# Reading a Helical Interface, One Substitution at a Time

The target is a response regulator from Candidatus Azambacteria, a member of a family of bacterial signalling proteins. The binder is a 68-residue helical miniprotein. The site poses a mixed chemical problem. One target helix offers greasy Val18 and Ile22 beside polar Gln17 and Gln25, charged Lys21, and the rings of Tyr14 and His15. Acidic Glu12 sits at one edge, and Pro111 and Gln112 lie nearby. A binder must cover the greasy parts without leaving the polar and charged groups poorly matched.

Both the structures and the outcomes below come from a prediction model, not from measurement, and real binding may differ.

Target sequence: MDKKTILIIEDEQYHRQVLEKILVQNNFFAVSAPDGYEGLKKIFELKPDLIILDILLPGLSGFAVLEKLRAAEETKKLKVVILSNLGDDYDVKKGMALGIEYYFVKANWTPQQIVDKIKEILK

Starting binder sequence: SLEERELREARELVEAVLRDMEPEDREEFRRILARYGMGTSENLLSAIEEGLPLRNARRRAKAAAAAQ

Backbone model:
Amino acid sequence: MDKKTILIIEDEQYHRQVLEKILVQNNFFAVSAPDGYEGLKKIFELKPDLIILDILLPGLSGFAVLEKLRAAEETKKLKVVILSNLGDDYDVKKGMALGIEYYFVKANWTPQQIVDKIKEILK
Amino acid sequence: SLEERELREARELVEAVLRDMEPEDREEFRRILARYGMGTSENLLSAIEEGLPLRNARRRAKAAAAAQ
Repeated sequence: MDKKTILIIEDEQYHRQVLEKILVQNNFFAVSAPDGYEGLKKIFELKPDLIILDILLPGLSGFAVLEKLRAAEETKKLKVVILSNLGDDYDVKKGMALGIEYYFVKANWTPQQIVDKIKEILK
Repeated sequence: SLEERELREARELVEAVLRDMEPEDREEFRRILARYGMGTSENLLSAIEEGLPLRNARRRAKAAAAAQ
């Protein structure tokens, strides 16, 4: 049984819970972290199949998390999608330069649509 | 059934979000819920995501007022 593990890094508890529920309903293992530091710890412990990363995190920002992942040999190839309220050209280009799979602007996607795109990425 | 459990859990989350909202935002959130429909967990989860900005905007306004 090859259930994929998705790690969610998101500081808002209700957003975390929505994403966890929709992922579990779609046959994923879902794990979450409330900030960038706990997120990094879980990334190194779990090596998830994909990371859903919010950019606007307190403390260690989402771009800072992503930069640390790309700098380390054991994590530089991990699949990352960004899920953010920020959708300007600068932020999208910065994410793409750091090798993300996709940039979701939250307002444009329902939870199920996000999961459907993740299924495509993980095929 | 699994669908019944998922729907029950989504409804519980809706109730938690409503309880955590200021009263003046609850009517608007209930309109969002009615628009998505309350029969599937998918629709309830989508409604929560659309409604959370109401709560977050009010919290930001209160924080800004307190900083004055």

In the starting model, two binder helices face the site. Helix 1 contributes Glu6, Leu13, Val17 and Asp20; helix 3 contributes Ser41, Glu42, Leu45, Ile48, Glu49, Leu52 and Arg55. Each variant below is built from the reference, meaning the best predicted design up to that point.

1. The first variant carries Asn56→Asp, on helix 3 of the binder. Asn56 only brushes the target's His15. With the substitution, the variant is expected to be a stronger binder, and it becomes the new reference. Yet Asp56 shows no lasting contact with the target, so the contacts do not explain the gain.

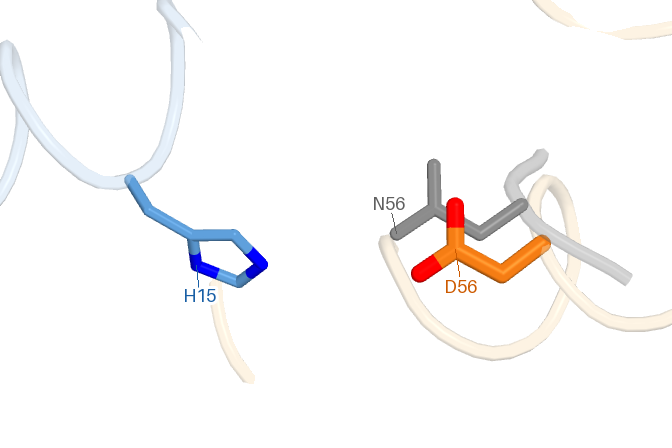
Asn56→Asp beside the target's His15, with the old side chain in gray, the new one in orange and the target in blue. Throughout, dashed lines are the polar contacts of just the one model drawn; the description keeps to bonds found in a majority of the models.

2. Next comes Asp20→Ser, on helix 1. Asp20 hydrogen-bonds to the target's Tyr14 and also lies against it. The modelled interaction gets far weaker, and the reference stays as it was. The model no longer settles on a clear placement for the binder, so no new contacts can be read. Serine is shorter than aspartate and carries no charge, which probably makes it a poor replacement as Tyr14's partner.

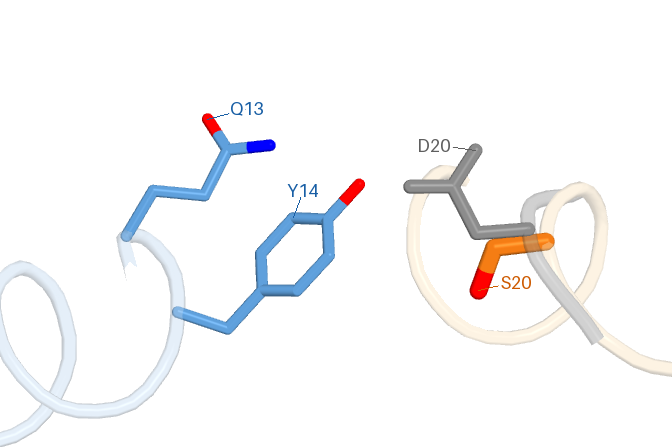
Asp20→Ser, laid onto the earlier design's pose, near target residues Gln13 and Tyr14.

3. This variant combines Ala16→Val + Glu42→Lys + Ile48→Val. In the reference, Ala16 on helix 1 grazes Tyr14, while on helix 3 Glu42 sits against Gln112 and Ile48 against Val18. The modelled interface deteriorates badly, and the reference is kept. Again the binder has no well-defined position. Glu42→Lys reverses a charge, whereas the other two changes only resize greasy side chains, but the variant cannot show which substitution is responsible.

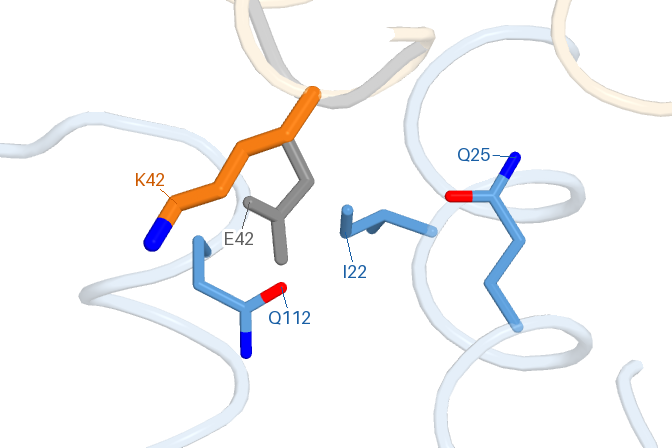
Glu42→Lys, laid onto the earlier design's pose, near target residues Ile22, Gln25 and Gln112.

4. Here the substitution is Glu6→Asp, near the start of helix 1, where Glu6 rests against the target's Gln25. The variant is expected to be a weaker binder, so the reference does not change. Asp6 still touches Gln25. Since the charge is the same, the likely difference is length: aspartate is one carbon shorter and may cover Gln25 less well.

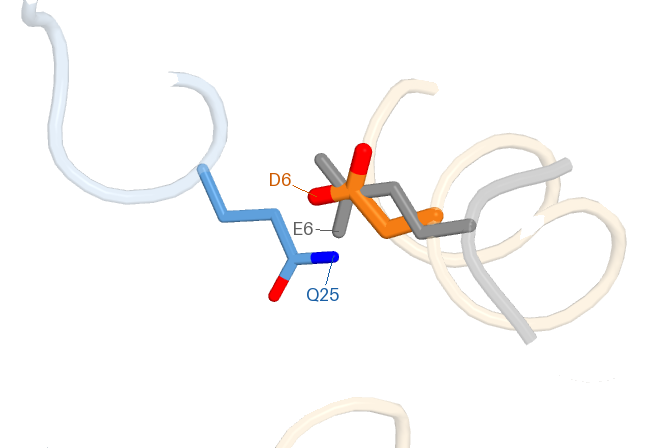
Glu6→Asp beside the target's Gln25.

5. The variant Glu49→Trp changes the middle of helix 3. Glu49 hydrogen-bonds to His15 and touches His15, Val18 and Pro111. The modelled interaction gets far stronger, and Trp49 enters the reference. It now lies against His15, Val18, Leu19, Leu83, Lys106, Pro111 and Ile114, and its side chain hydrogen-bonds to the backbone of Lys106 and Trp109. A large aromatic side chain probably suits this mostly greasy pocket better than a charged one.

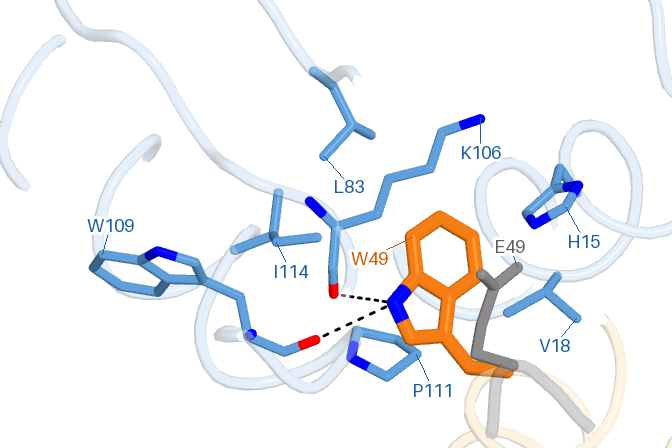
Glu49→Trp among target residues His15, Val18, Leu83, Lys106, Trp109, Pro111 and Ile114.

6. The same position is tested again with Trp49→Gln, which replaces the broad ring system and its many contacts with a smaller polar side chain. The modelled interface deteriorates, and Trp49 stays in the reference. Gln49 keeps the hydrogen bonds to the backbone of Lys106 and Trp109 and adds one to His15, but it touches only His15 and Pro111. Binder residue Leu13 gains contact with Val18. Because the backbone hydrogen bonds survive, the loss more likely reflects the missing greasy surface.

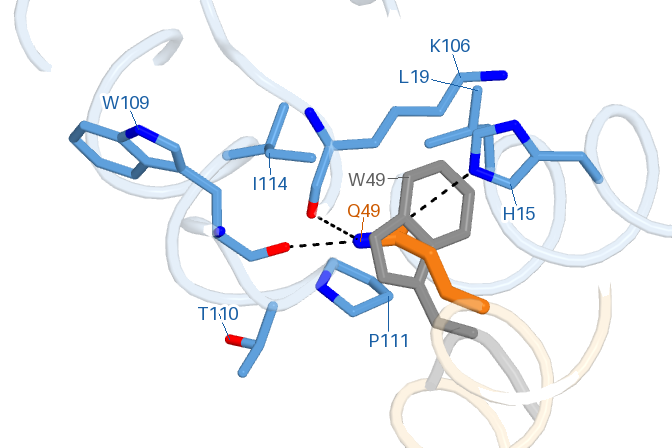
Trp49→Gln near target residues His15, Leu19, Lys106, Trp109, Thr110, Pro111 and Ile114.

7. Three substitutions come together: Glu6→Ile + Asp20→Gly + Ile48→Arg. Before the change, Glu6 covers Gln25, Asp20 hydrogen-bonds to Tyr14, and Ile48 touches Val18. The variant is expected to be a far weaker binder, and none of its changes is carried forward. The model gives no dependable placement to read. Glycine has no side chain with which to replace Asp20's bond, which may contribute, but the three effects are not separated.

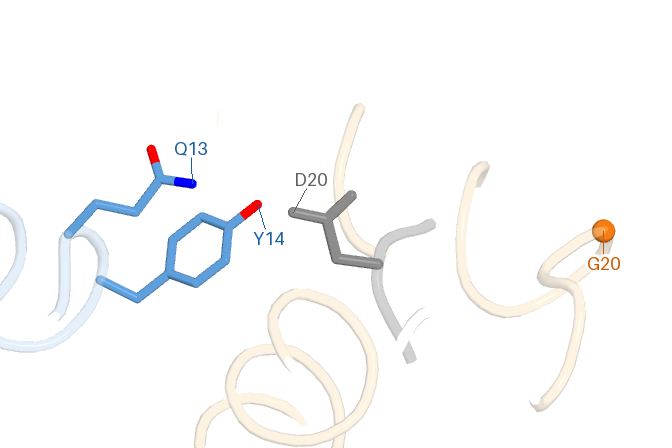
Asp20→Gly, laid onto the earlier design's pose, near target residues Gln13 and Tyr14.

8. This variant joins Ala16→Val + Trp49→Tyr + Arg55→Leu. Ala16 makes a backbone hydrogen bond to Tyr14, Trp49 fills its broad pocket, and Arg55 forms a salt bridge with the target's Glu12 while touching Tyr14. The modelled interaction gets weaker, leaving the reference in place. Val16 and Leu55 both touch Tyr14, but Tyr49 reaches only Val18 and Pro111. Binder residue Arg59 picks up a salt bridge with Glu12, while Asp56 brings a like charge close to it. Tyrosine's smaller ring may fill the pocket less completely, though the other changes could also matter.

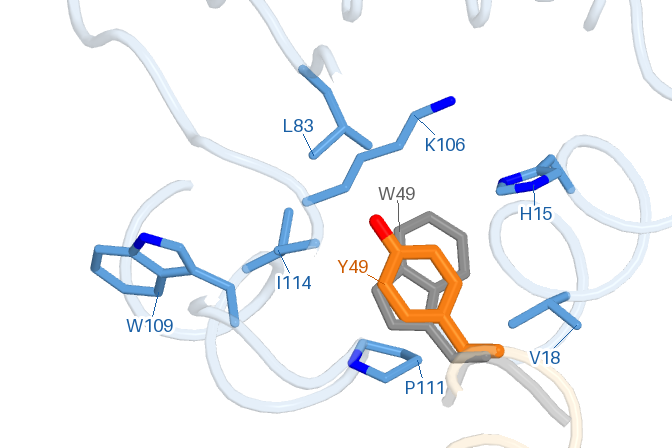
Trp49→Tyr near target residues His15, Val18, Leu83, Lys106, Trp109, Pro111 and Ile114.

9. Ala64→Arg lies far along helix 3, where Ala64 has no lasting contact with the target. The modelled interface is essentially unchanged, and the reference keeps Ala64. Arg64 makes no lasting contact either, which fits the neutral result.

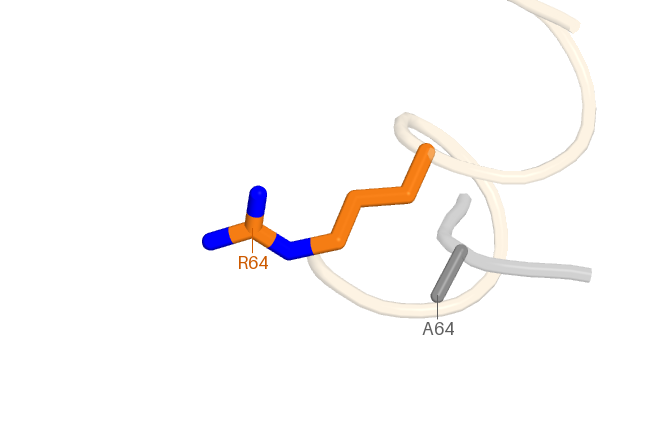
Ala64→Arg on the binder, with no target residue close enough to be drawn.

10. The next variant carries Glu6→Tyr + Leu13→Phe + Glu42→Asn. Glu6 covers Gln25, Leu13 lies against Tyr14, Gln17 and Lys21, and Glu42 touches Gln112. Together the substitutions are expected to give a weaker binder, so the reference remains. Tyr6 still covers Gln25, Phe13 adds contact with Val18, and Asn42 hydrogen-bonds to Gln112. Elsewhere, the salt bridge from binder Glu9 to Lys21 and Ala16's backbone hydrogen bond to Tyr14 disappear. Those losses may outweigh the local gains, but no single substitution can be blamed.

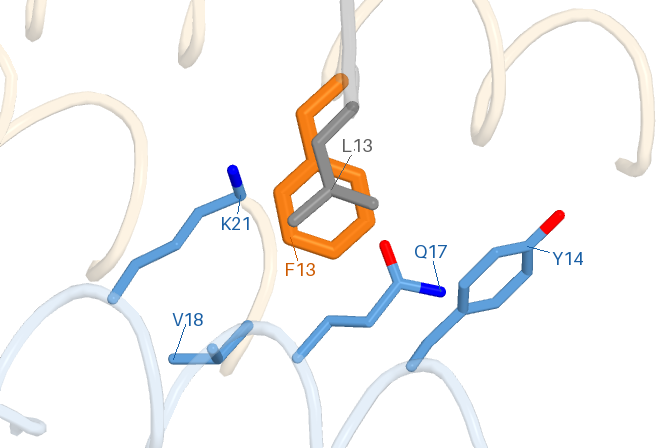
Leu13→Phe near target residues Tyr14, Gln17, Val18 and Lys21.

11. Helix 1 now receives Glu6→Gln + Glu9→Gln + Val17→Ile. Glu6 rests on Gln25, Glu9 forms a salt bridge with Lys21, and Val17 touches Tyr14. The modelled interface deteriorates, and the reference is unchanged. Gln6 and Ile17 keep their neighbours, but Gln9 merely grazes Lys21, and Ala16's backbone hydrogen bond to Tyr14 is lost. Neutral glutamine cannot form a salt bridge with lysine, a plausible part of the loss, although the substitutions are not tested apart.

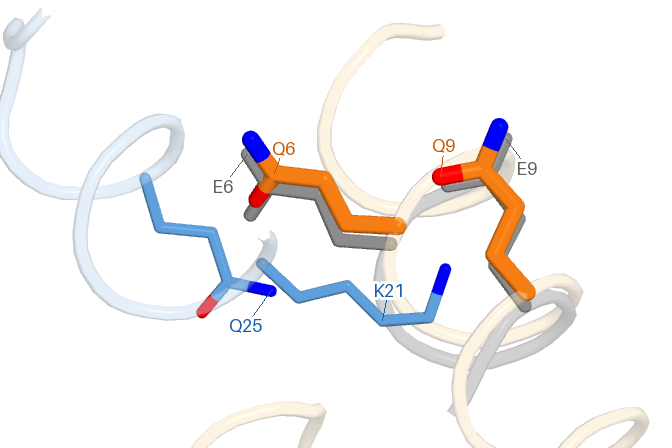
Glu6→Gln and Glu9→Gln near target residues Lys21 and Gln25.

12. The variant Glu6→Gln + Gly39→Asp + Pro53→Gln changes helix 1, a loop and helix 3. Glu6 covers Gln25; Gly39 and Pro53 have no lasting target contacts. The variant is expected to be a stronger binder, and all three substitutions join the reference. Gln6 still covers Gln25 and Asp39 remains free of the target, while Gln53 hydrogen-bonds to His15 and lies against Lys106 and Ala107. Ala16 now also touches Tyr14, Asp56 hydrogen-bonds to His15, and Arg60 reaches Asn85. Gln53's new polar contacts may help, but the gain belongs to the set.

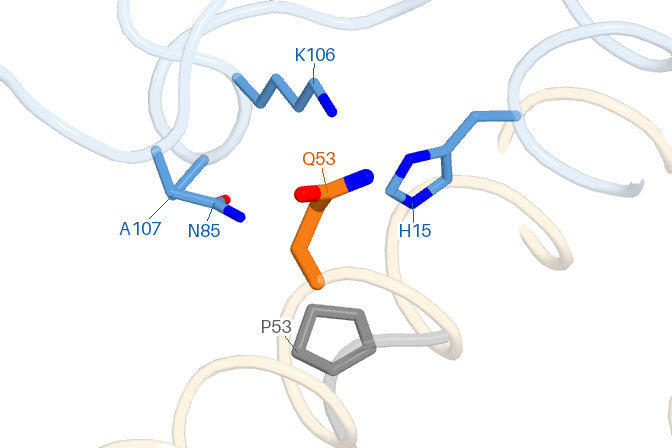
Pro53→Gln near target residues His15, Asn85, Lys106 and Ala107.

13. Leu45→Glu alters helix 3 where Leu45 lies against Val18, Lys21 and Ile22. The modelled interaction gets weaker, and Leu45 is retained. Glu45 gives up those contacts for a hydrogen bond to Gln25. A charged side chain is probably a poor substitute for leucine beside greasy Val18 and Ile22.

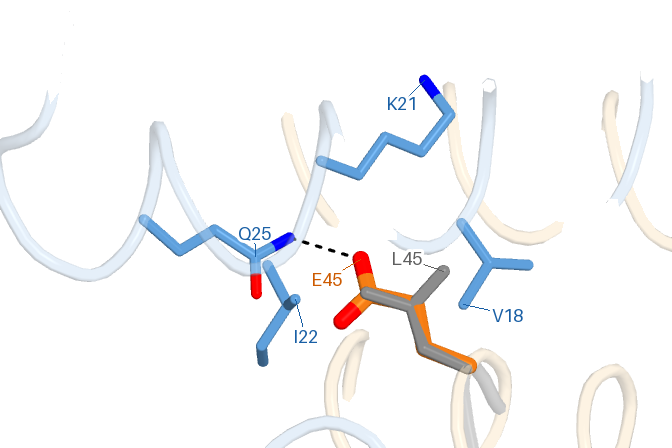
Leu45→Glu near target residues Val18, Lys21, Ile22 and Gln25.

14. With Arg60→Lys, the substitution falls farther along helix 3, where Arg60 touches Asn85. Predicted binding stays about the same, and the reference keeps Arg60. Lys60 has no lasting target contact, which suggests that the Asn85 contact contributes little.

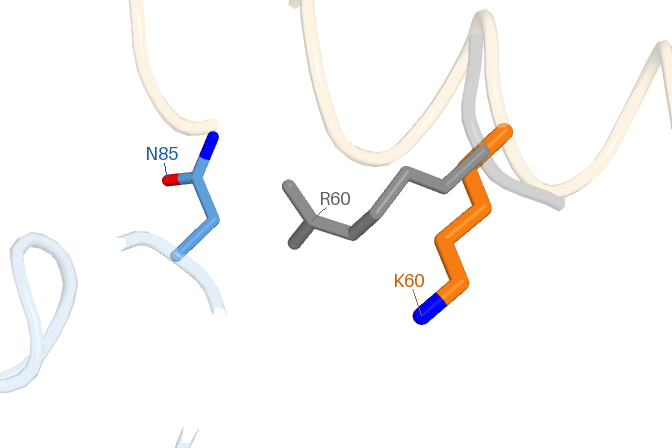
Arg60→Lys near the target's Asn85.

15. Ala16→Val is now tested alone. Ala16 touches Tyr14 and hydrogen-bonds to it through the binder's backbone. The modelled interface neither clearly improves nor deteriorates, so Ala16 stays. Val16 still touches Tyr14, but the backbone hydrogen bond is gone. The retained greasy contact may compensate for that loss.

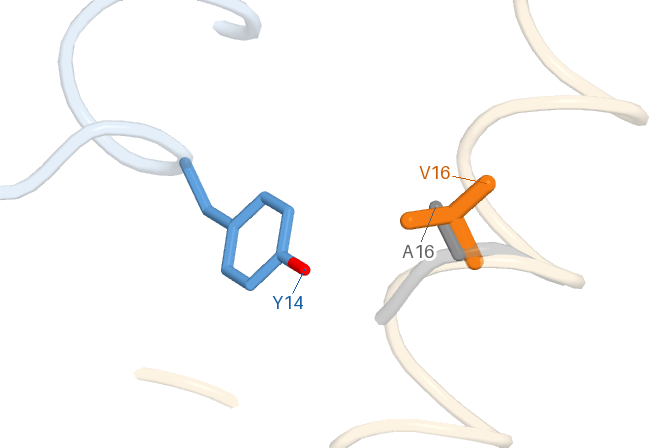
Ala16→Val beside the target's Tyr14.

16. Leu52→Phe changes a helix 3 residue that rests against Tyr14 and His15. The variant is expected to be a far weaker binder, and the reference retains Leu52. Phe52 touches Glu12 as well as Tyr14 and His15, yet the Glu9–Lys21 salt bridge and Asp56's hydrogen bond to His15 both vanish. The bulkier ring may fit poorly here, disturbing contacts elsewhere.

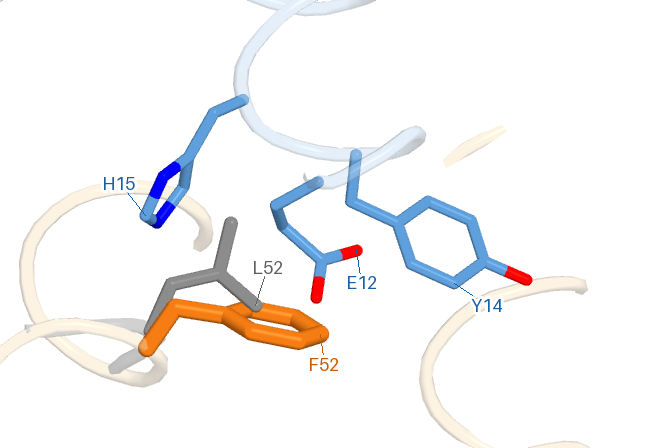
Leu52→Phe near target residues Glu12, Tyr14 and His15.

The best predicted design is therefore the reference from variant 12, carrying Glu6→Gln, Gly39→Asp, Glu49→Trp, Pro53→Gln and Asn56→Asp. It is expected to be a far stronger binder than the starting design.

Final binder sequence: SLEERQLREARELVEAVLRDMEPEDREEFRRILARYGMDTSENLLSAIWEGLQLRDARRRAKAAAAAQ

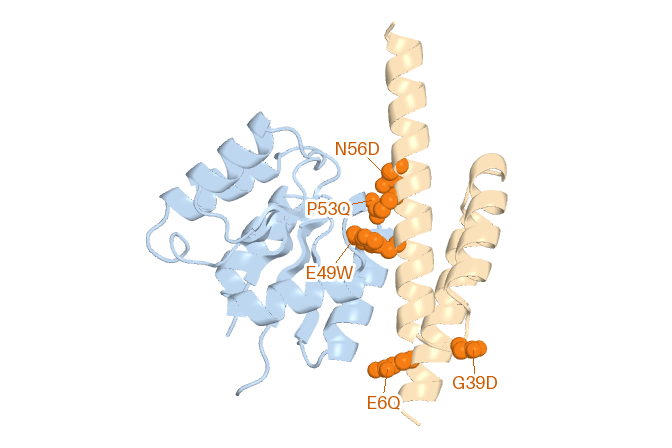
The whole final complex, with the target in pale blue, the binder in pale orange and the side chains that differ from the start as orange spheres.

## What this target wants from a binder

The predictions favor a large aromatic side chain at position 49. Tryptophan covers the pocket around Val18, Leu83, Pro111 and Ile114; glutamine keeps the backbone hydrogen bonds but is weaker, and tyrosine is weaker in a combined variant. Nearby, position 45 favors greasy leucine over charged glutamate, and position 52 favors leucine over bulkier phenylalanine.

Polar partners matter too. Asp20 is best kept opposite Tyr14: serine alone is far weaker, and glycine appears in a far weaker combination. At position 6, glutamate's length is preferred to aspartate's, while glutamine is tolerated within the best design. Keeping Glu9 opposite Lys21 and Arg55 opposite Glu12 is sensible charge matching, but their replacements were tested only in combinations. Gln53 and Asp56 belong to the favored design, though the contacts leave Asp56's first gain unexplained and Gln53's own share is unknown.

Positions 16, 60 and 64 tolerate the single substitutions tried. The main things to avoid are shrinking the aromatic surface at 49, placing a charge at 45, adding bulk at 52 and removing the acid at 20. A new contact alone is not enough: several weaker variants gain one while losing others.